# Reading a minibinder's interface with Immunity protein 50

A phenylalanine on a loop of Immunity protein 50, from Bacteroidota, offers binders a hydrophobic contact near two exposed strand edges. All structures and binding effects described here are predictions rather than measurements, and they may be mistaken.

Target sequence: MEDYKLEKTIWTECDYEQMGWHDASIYGFIFQNDNIDSTTTDLLFDIDYIFKWVQPVPPKGNFSFWVAPCTLKFDNTYALTIDIDRRGGMTDMFEVADIHLLAKTKEKENKWFYEWQIELQDGRIAFKSTGFKQMVRQAPLLTGSQVLTLAERNGISFSQTPFQ

Starting minibinder, 69 residues: MSKPKPYTLEEMQALAKQLYDEDAVVVVIIIKPDGRIEKRYLRKNGRLKIEIEPGEQLAVFNNSPLKEL

Backbone model:
Amino acid sequence: MEDYKLEKTIWTECDYEQMGWHDASIYGFIFQNDNIDSTTTDLLFDIDYIFKWVQPVPPKGNFSFWVAPCTLKFDNTYALTIDIDRRGGMTDMFEVADIHLLAKTKEKENKWFYEWQIELQDGRIAFKSTGFKQMVRQAPLLTGSQVLTLAERNGISFSQTPFQ
Amino acid sequence: MSKPKPYTLEEMQALAKQLYDEDAVVVVIIIKPDGRIEKRYLRKNGRLKIEIEPGEQLAVFNNSPLKEL
């Protein structure tokens, strides 16, 4: 009966200090214009986000995890670089070690620019943006894995509609 | 200079599936400002370095799940 009650379904850069992406898996990501008339380009990740690490209860020896599929969208993204070196023989999935906020710069009244670095187990993805939103697409599931199956997460998606 | 239209998820997945390669770990699709599509792969024990130029768009997928789509 160890339910996890999700505080909210949309998380932003204002929540950064409370969030942690350690061991999150990235299924894919896209960098594209919002629409044909837009001058802005967004960076969207489809991730499995771990909301809670559950200590094993003896005789079980392994952790369990509350995990949900999320769309992590960085708004107005630019200066995007990707540098991955797989000579270490990592898994087939991108695994996040952490997301670093390297700098926060004020441009105008209430206009902020952020420098981000997503540290992967075998590389990094670096870029600048005006912030992010992380939308939780399904209620978290309690599982023995940090990674959901495609069936459990209802495929790969970049939907920005959080669940209700 | 006109920009290429944003691709839908279905279009991106269809492109990625056409580019499936059993030896690749990651499939990368780069859409140039003129609409050309450039393909890159991250191989086992390989390296991938990309610096996105102005006007380019990008999609990256782990290769393993693409087999199931």

The binder's strand 3 pairs with the target strand around Ile82 and Ile84, and its strand 4 with the target strand around Phe29 and Phe31. The loop phenylalanine is target Phe94. Below, residues belong to the binder unless marked as the target's. Each candidate is built on the best design so far and compared with it.

## The paired strands and their neighbours

What does Tyr7Ile + Lys49Arg do to the starting design?

Result: Predicted affinity is about the same, and neither substitution is kept. Loop position 7 retains its backbone hydrogen bond to target Gln32. On strand 3, Arg49 forms a salt bridge with target Asp83 where lysine only rests against it, without evident benefit.

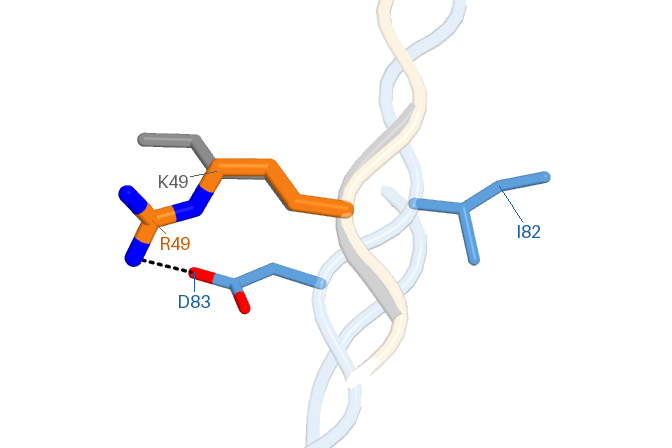
Lys49Arg near target Ile82 and Asp83, with the old side chain gray, the new one orange and target residues blue. Each close-up shows one of several predicted models, with close polar atoms joined by dashes; the text goes by what most predictions agree on, which may be fewer bonds.

How does Leu58Phe fare on strand 4?

Result: It is a poorer predicted binder. Leucine lies against target Phe29, while the ring also reaches target Phe31, Leu80 and Ile82. Glu51 loses contact with target Thr81, so the extra bulk may disturb the neighbouring strand.

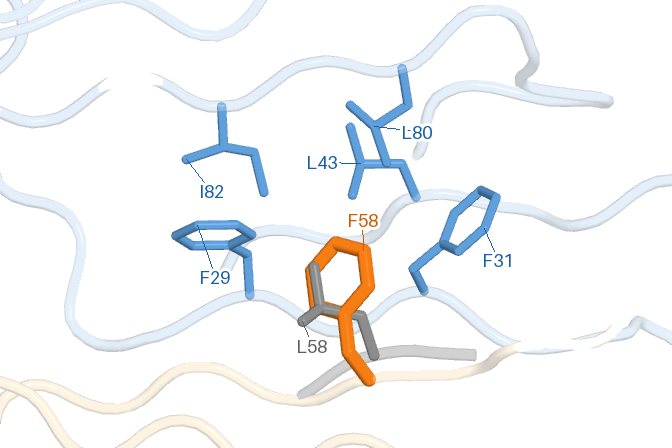
Leu58Phe among target Phe29, Phe31, Leu80 and Ile82.

What follows from Leu48Pro on strand 3?

Result: The modelled interface deteriorates. Leucine meets target Ile84 through both its side chain and a backbone hydrogen bond, whereas proline only grazes it. Proline lacks an amide hydrogen and probably disrupts the pairing, as Ile52 also loses its backbone bond to target Leu80.

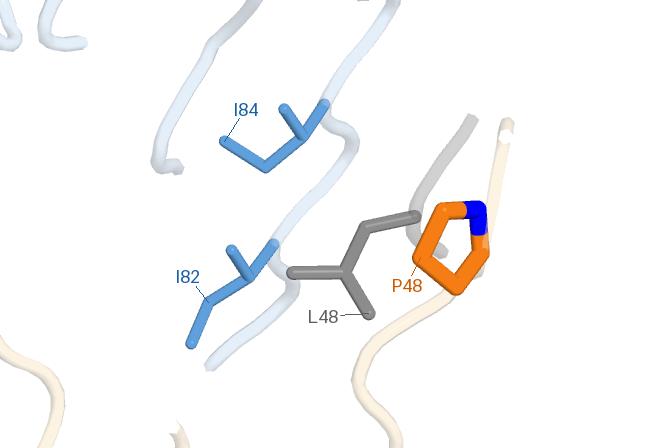
Leu48Pro beside target Ile82 and Ile84.

How does Leu9Val + Leu58Glu compare?

Result: Predicted affinity decreases sharply, and the binder cannot be placed reliably. In the starting design, Leu9 on helix 1 touches target Ile156 and Phe158, and Leu58 touches target Phe29. Burying a charge at 58 is a plausible cause, but the two effects cannot be separated.

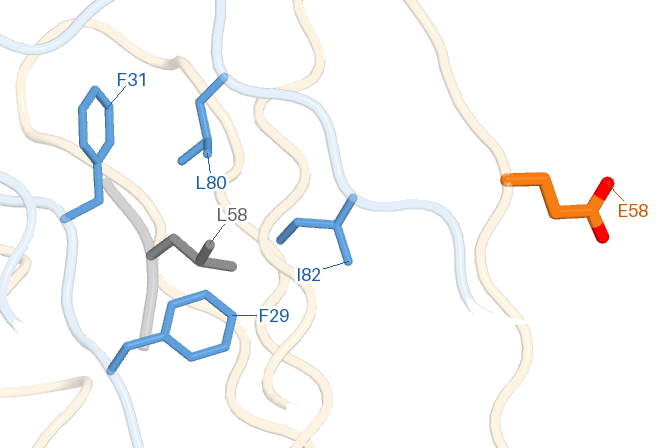
Leu58Glu, laid onto the earlier design's pose, with target Phe29, Phe31, Leu80 and Ile82.

## The loops, strand 4 and helix 2

What happens with Pro6Arg in the N-terminal loop?

Result: Predicted affinity increases, making this the best design so far. Arginine keeps proline's contact with target Asn35 and adds hydrogen bonds to the backbone of target Asn33 and Asp34. Its long, positive side chain probably suits this acidic loop. Lys3 also trades a hydrogen bond to target Ser38 for a salt bridge with target Asp37.

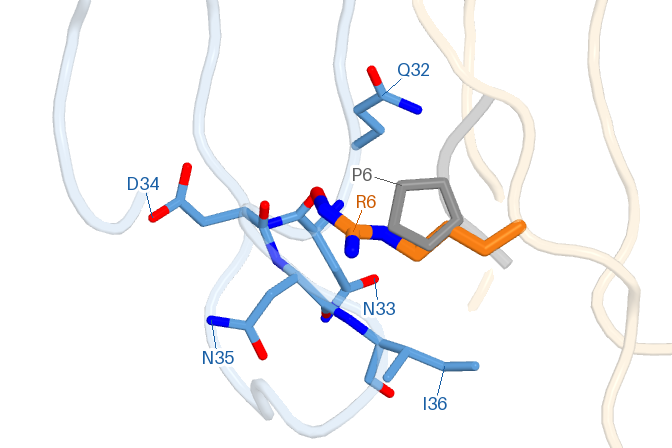
Pro6Arg alongside target Asn33, Asp34 and Asn35.

With Arg6 in place, what does Phe61Val do?

Result: It is expected to hurt. The strand 4 ring rests on target Phe158, while valine only brushes target Tyr27, Gly28 and Ile156. Lost packing, with nothing gained to replace it, may be responsible.

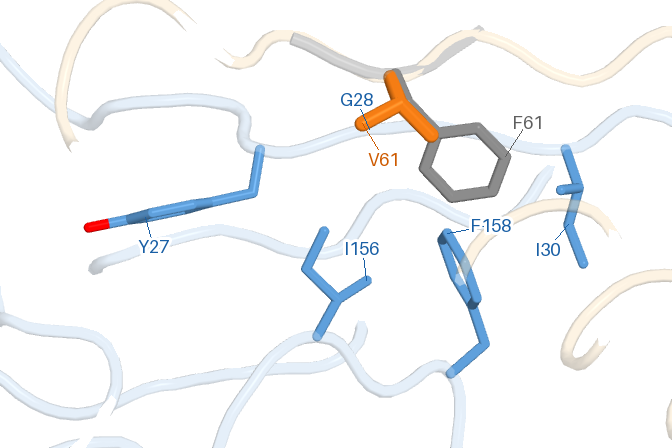
Phe61Val with target Tyr27, Ile156 and Phe158.

What comes of Tyr7Arg + Glu68Ile?

Result: Predicted affinity decreases. Position 7 keeps its backbone hydrogen bond to target Gln32, and position 68 on helix 2 still touches target Leu150. Arg47 comes near the like-charged target Arg87, but the contacts give no clear reason to blame either substitution.

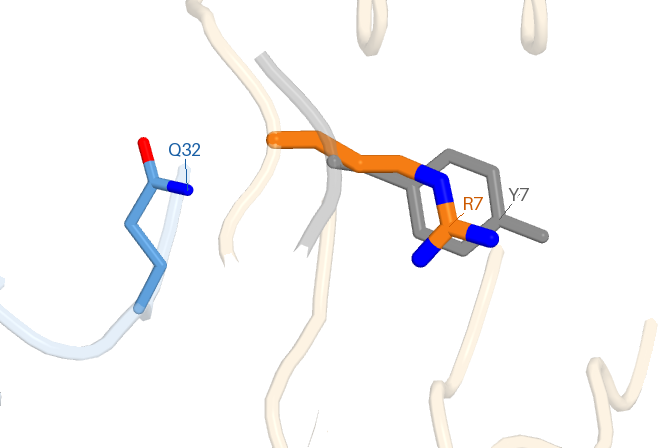
Tyr7Arg beside target Gln32.

What is the effect of Gly46Arg, in the loop before strand 3?

Result: The modelled interface is about as good as before, so glycine stays. Either residue makes the backbone hydrogen bond with target Arg86, an interaction that needs no side chain.

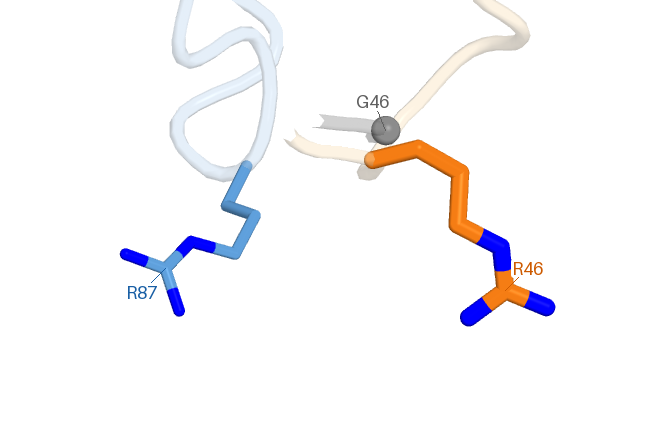
Gly46Arg near target Arg87.

Where does Lys49Arg + Gln57Tyr stand?

Result: Predicted affinity holds roughly level, and the pair is set aside. Arg49 again forms a salt bridge with target Asp83. On strand 4, Tyr57 keeps glutamine's contact with target Gln32, reaches target Phe31 and Thr41, and hydrogen-bonds to target Asn33. Extra contacts need not mean a better design.

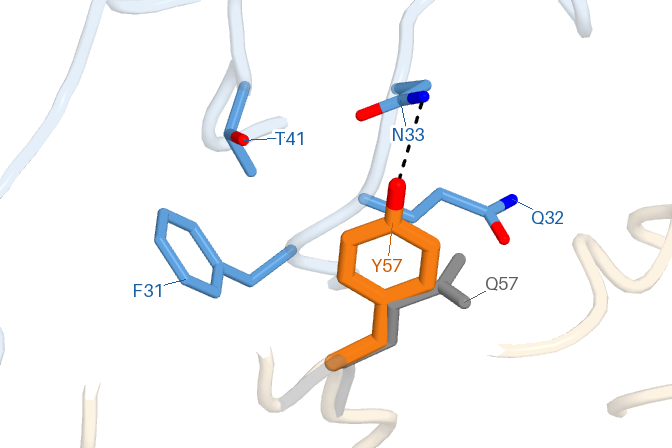
Gln57Tyr with target Phe31, Gln32, Asn33 and Thr41.

## The hydrophobic patches flanking the strands

How does Pro65Val on helix 2 turn out?

Result: It is expected neither to help nor to hurt, and proline remains. Proline lies against target Tyr27, Met93 and Leu150, while valine meets target Ile156 instead. One nonpolar contact may stand in for the others, or the position may contribute little.

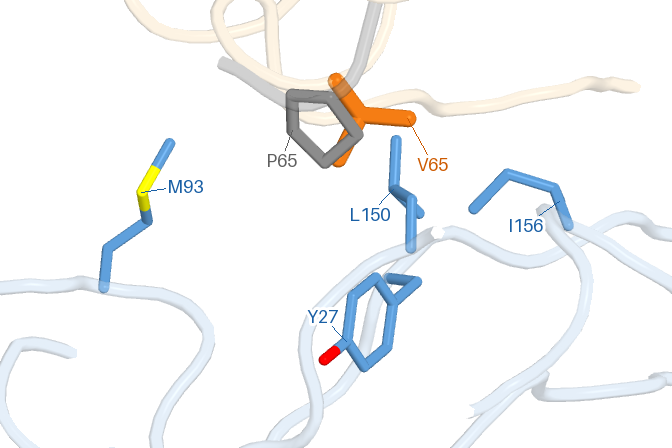
Pro65Val with target Tyr27, Met93, Leu150 and Ile156.

What does Phe61Arg do on strand 4?

Result: Predicted affinity hardly moves, and phenylalanine is retained. Like valine, arginine gives up target Phe158 and only skims target Tyr27, Gly28 and Ile156. Here, however, helix 1 may compensate: although Leu9 leaves target Phe158, Gln13 and Ala16 settle against it, and Met12 reaches target Ile30.

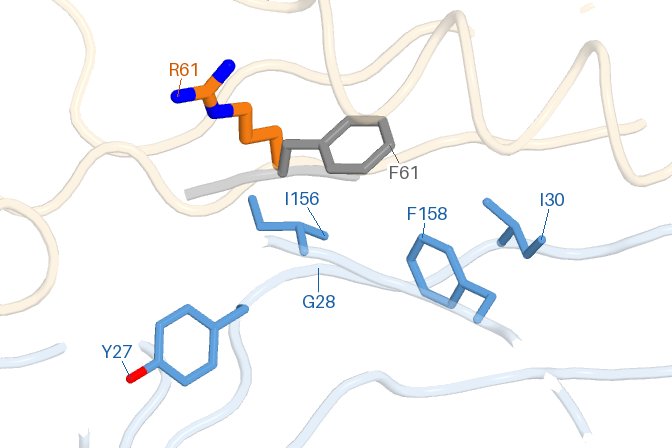
Phe61Arg near target Tyr27, Ile30, Ile156 and Phe158.

How does Leu42Tyr on strand 2 compare?

Result: This candidate is a poorer predicted binder. Leucine nestles against target Ile84 and Arg86, whereas tyrosine finds no consistent contact, and Leu58 loses target Phe29. The larger, more polar ring probably fits this space badly.

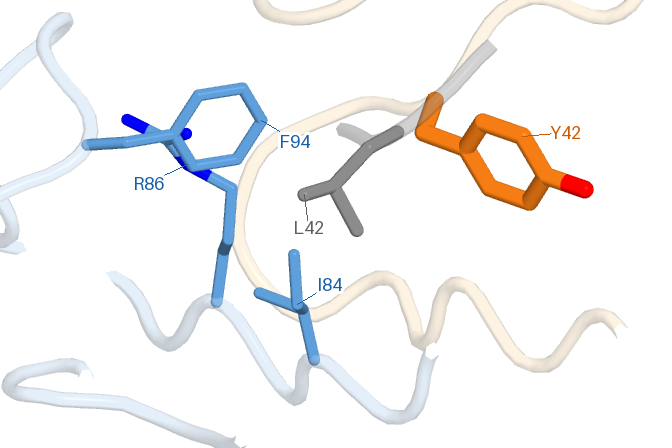
Leu42Tyr with target Ile84, Arg86 and Phe94.

What follows from Pro65Phe?

Result: The modelled interface is of similar quality, so the substitution is not kept. The ring retains proline's contacts with target Tyr27, Met93 and Leu150 and adds target Ile156. Asn62 meanwhile exchanges its hydrogen bonds to target Ile26 and Tyr27 for one to target Asp92, possibly offsetting any gain.

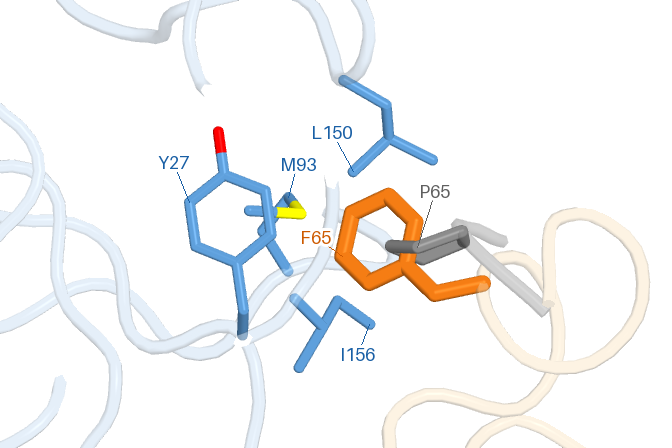
Pro65Phe among target Tyr27, Met93, Leu150 and Ile156.

What is the effect of Met12Phe + Pro65Lys?

Result: The modelled interface improves, and both substitutions enter the best design so far. On helix 1, methionine only grazes target Gln32, whereas Phe12 sits against it and target Ile30. Lys65 touches the same target residues as proline. The new aromatic packing is a plausible explanation, but neither substitution is tested alone.

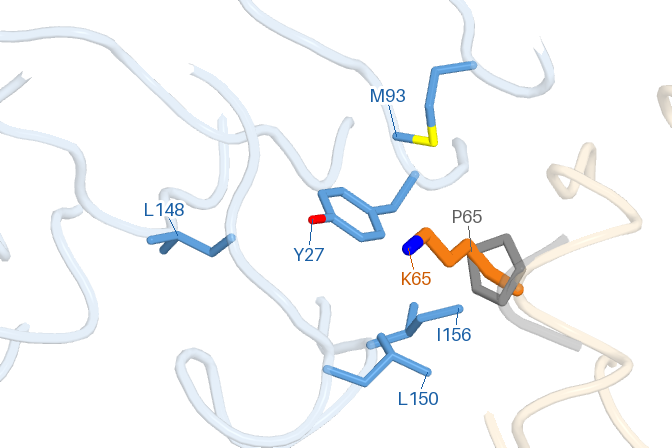
Pro65Lys with target Tyr27, Met93 and Leu150.

How does Val26Leu on strand 1 fare?

Result: It is a better predicted binder and becomes the best design so far. Both side chains touch target Phe94, and the longer leucine may fit that ring more snugly. Elsewhere Phe61 gains target Ile156 while Leu58 and Val60 shed some packing, so the contacts do not settle the cause.

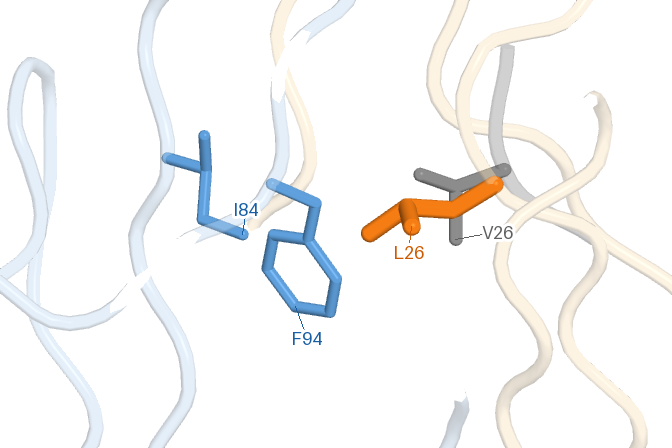
Val26Leu beside target Ile84 and Phe94.

## Strand 4 and the rim of the site

Where does Asn45Tyr + Val60Met stand?

Result: The pair is expected to hurt. Loop position 45 shifts from target Arg87 to target Gly89. On strand 4, Met60 keeps valine's backbone bond and packing with target Phe29 and adds target Ile82 and Phe94, while Phe61 loses target Ile156. Crowding is possible, though either substitution could be responsible.

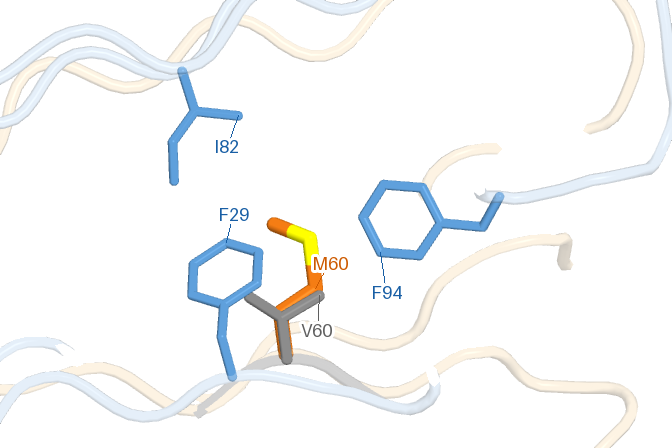
Val60Met among target Phe29, Ile82 and Phe94.

What happens with Tyr7Gln?

Result: Predicted affinity is essentially unchanged, and tyrosine stays. The hydrogen bond to target Gln32 comes from the binder's backbone, which probably explains why it survives every substitution tried here.

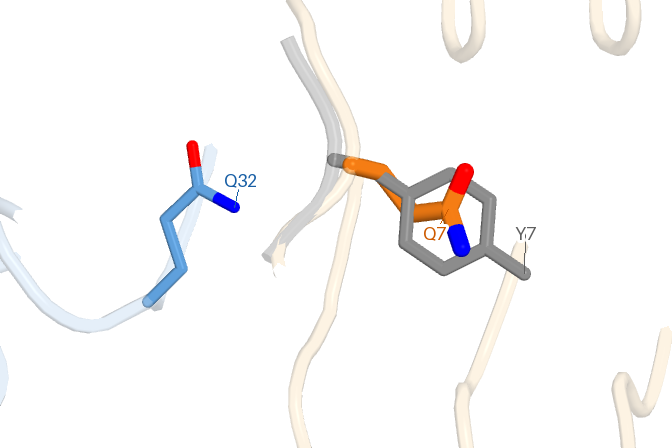
Tyr7Gln next to target Gln32.

What does Lys65Ala do on helix 2?

Result: It gives a comparable predicted binder, and lysine is retained. In this design lysine rests on target Tyr27, while alanine only brushes target Tyr27, Leu150 and Ile156. The lysine side chain seems dispensable, which points to Phe12 in the earlier pair without proving its role.

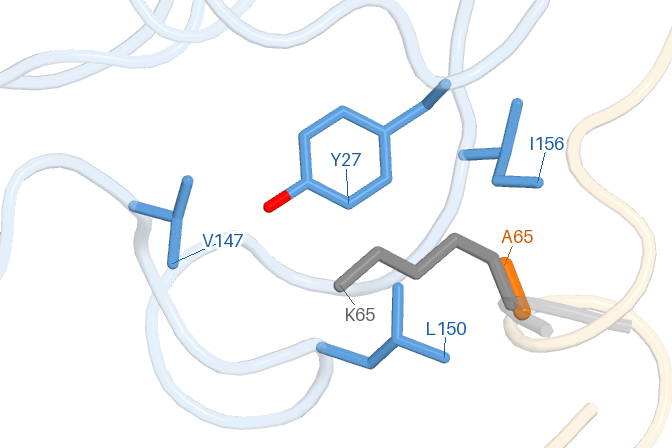
Lys65Ala with target Tyr27, Val147, Leu150 and Ile156.

## The whole interface

The best design overall carries Pro6Arg + Met12Phe + Val26Leu + Pro65Lys. It is a far better predicted binder than the start, and its interface is modelled with confidence.

Final sequence: MSKPKRYTLEEFQALAKQLYDEDAVLVVIIIKPDGRIEKRYLRKNGRLKIEIEPGEQLAVFNNSKLKEL

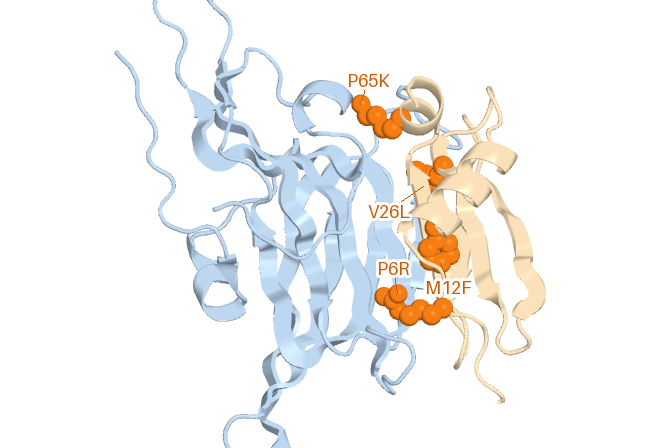
The final complex, with the target pale blue, the binder pale orange and the side chains that differ from the start as orange spheres.

The predictions favor a binder that pairs its backbone with both target strand edges, through positions 46, 48, 50 and 52 on one side and 58, 60 and 62 on the other. Around this pairing they favor moderately sized aliphatic side chains: leucine at 26 against target Phe94, at 42 against target Ile84, and at 58 against target Phe29. Arginine at 6 suits the target's acidic loop, and phenylalanine at 12 probably helps beside target Ile30. Position 61 accepts phenylalanine or arginine, while 46, 49 and 65 tolerate the alternatives tried, and 7 seems to act mainly through its backbone.

The predictions argue against proline at 48, aromatic bulk at 42 or 58, and valine at 61. A charge at 58 and a longer side chain at 60 are also suspect, although each appears only alongside another substitution.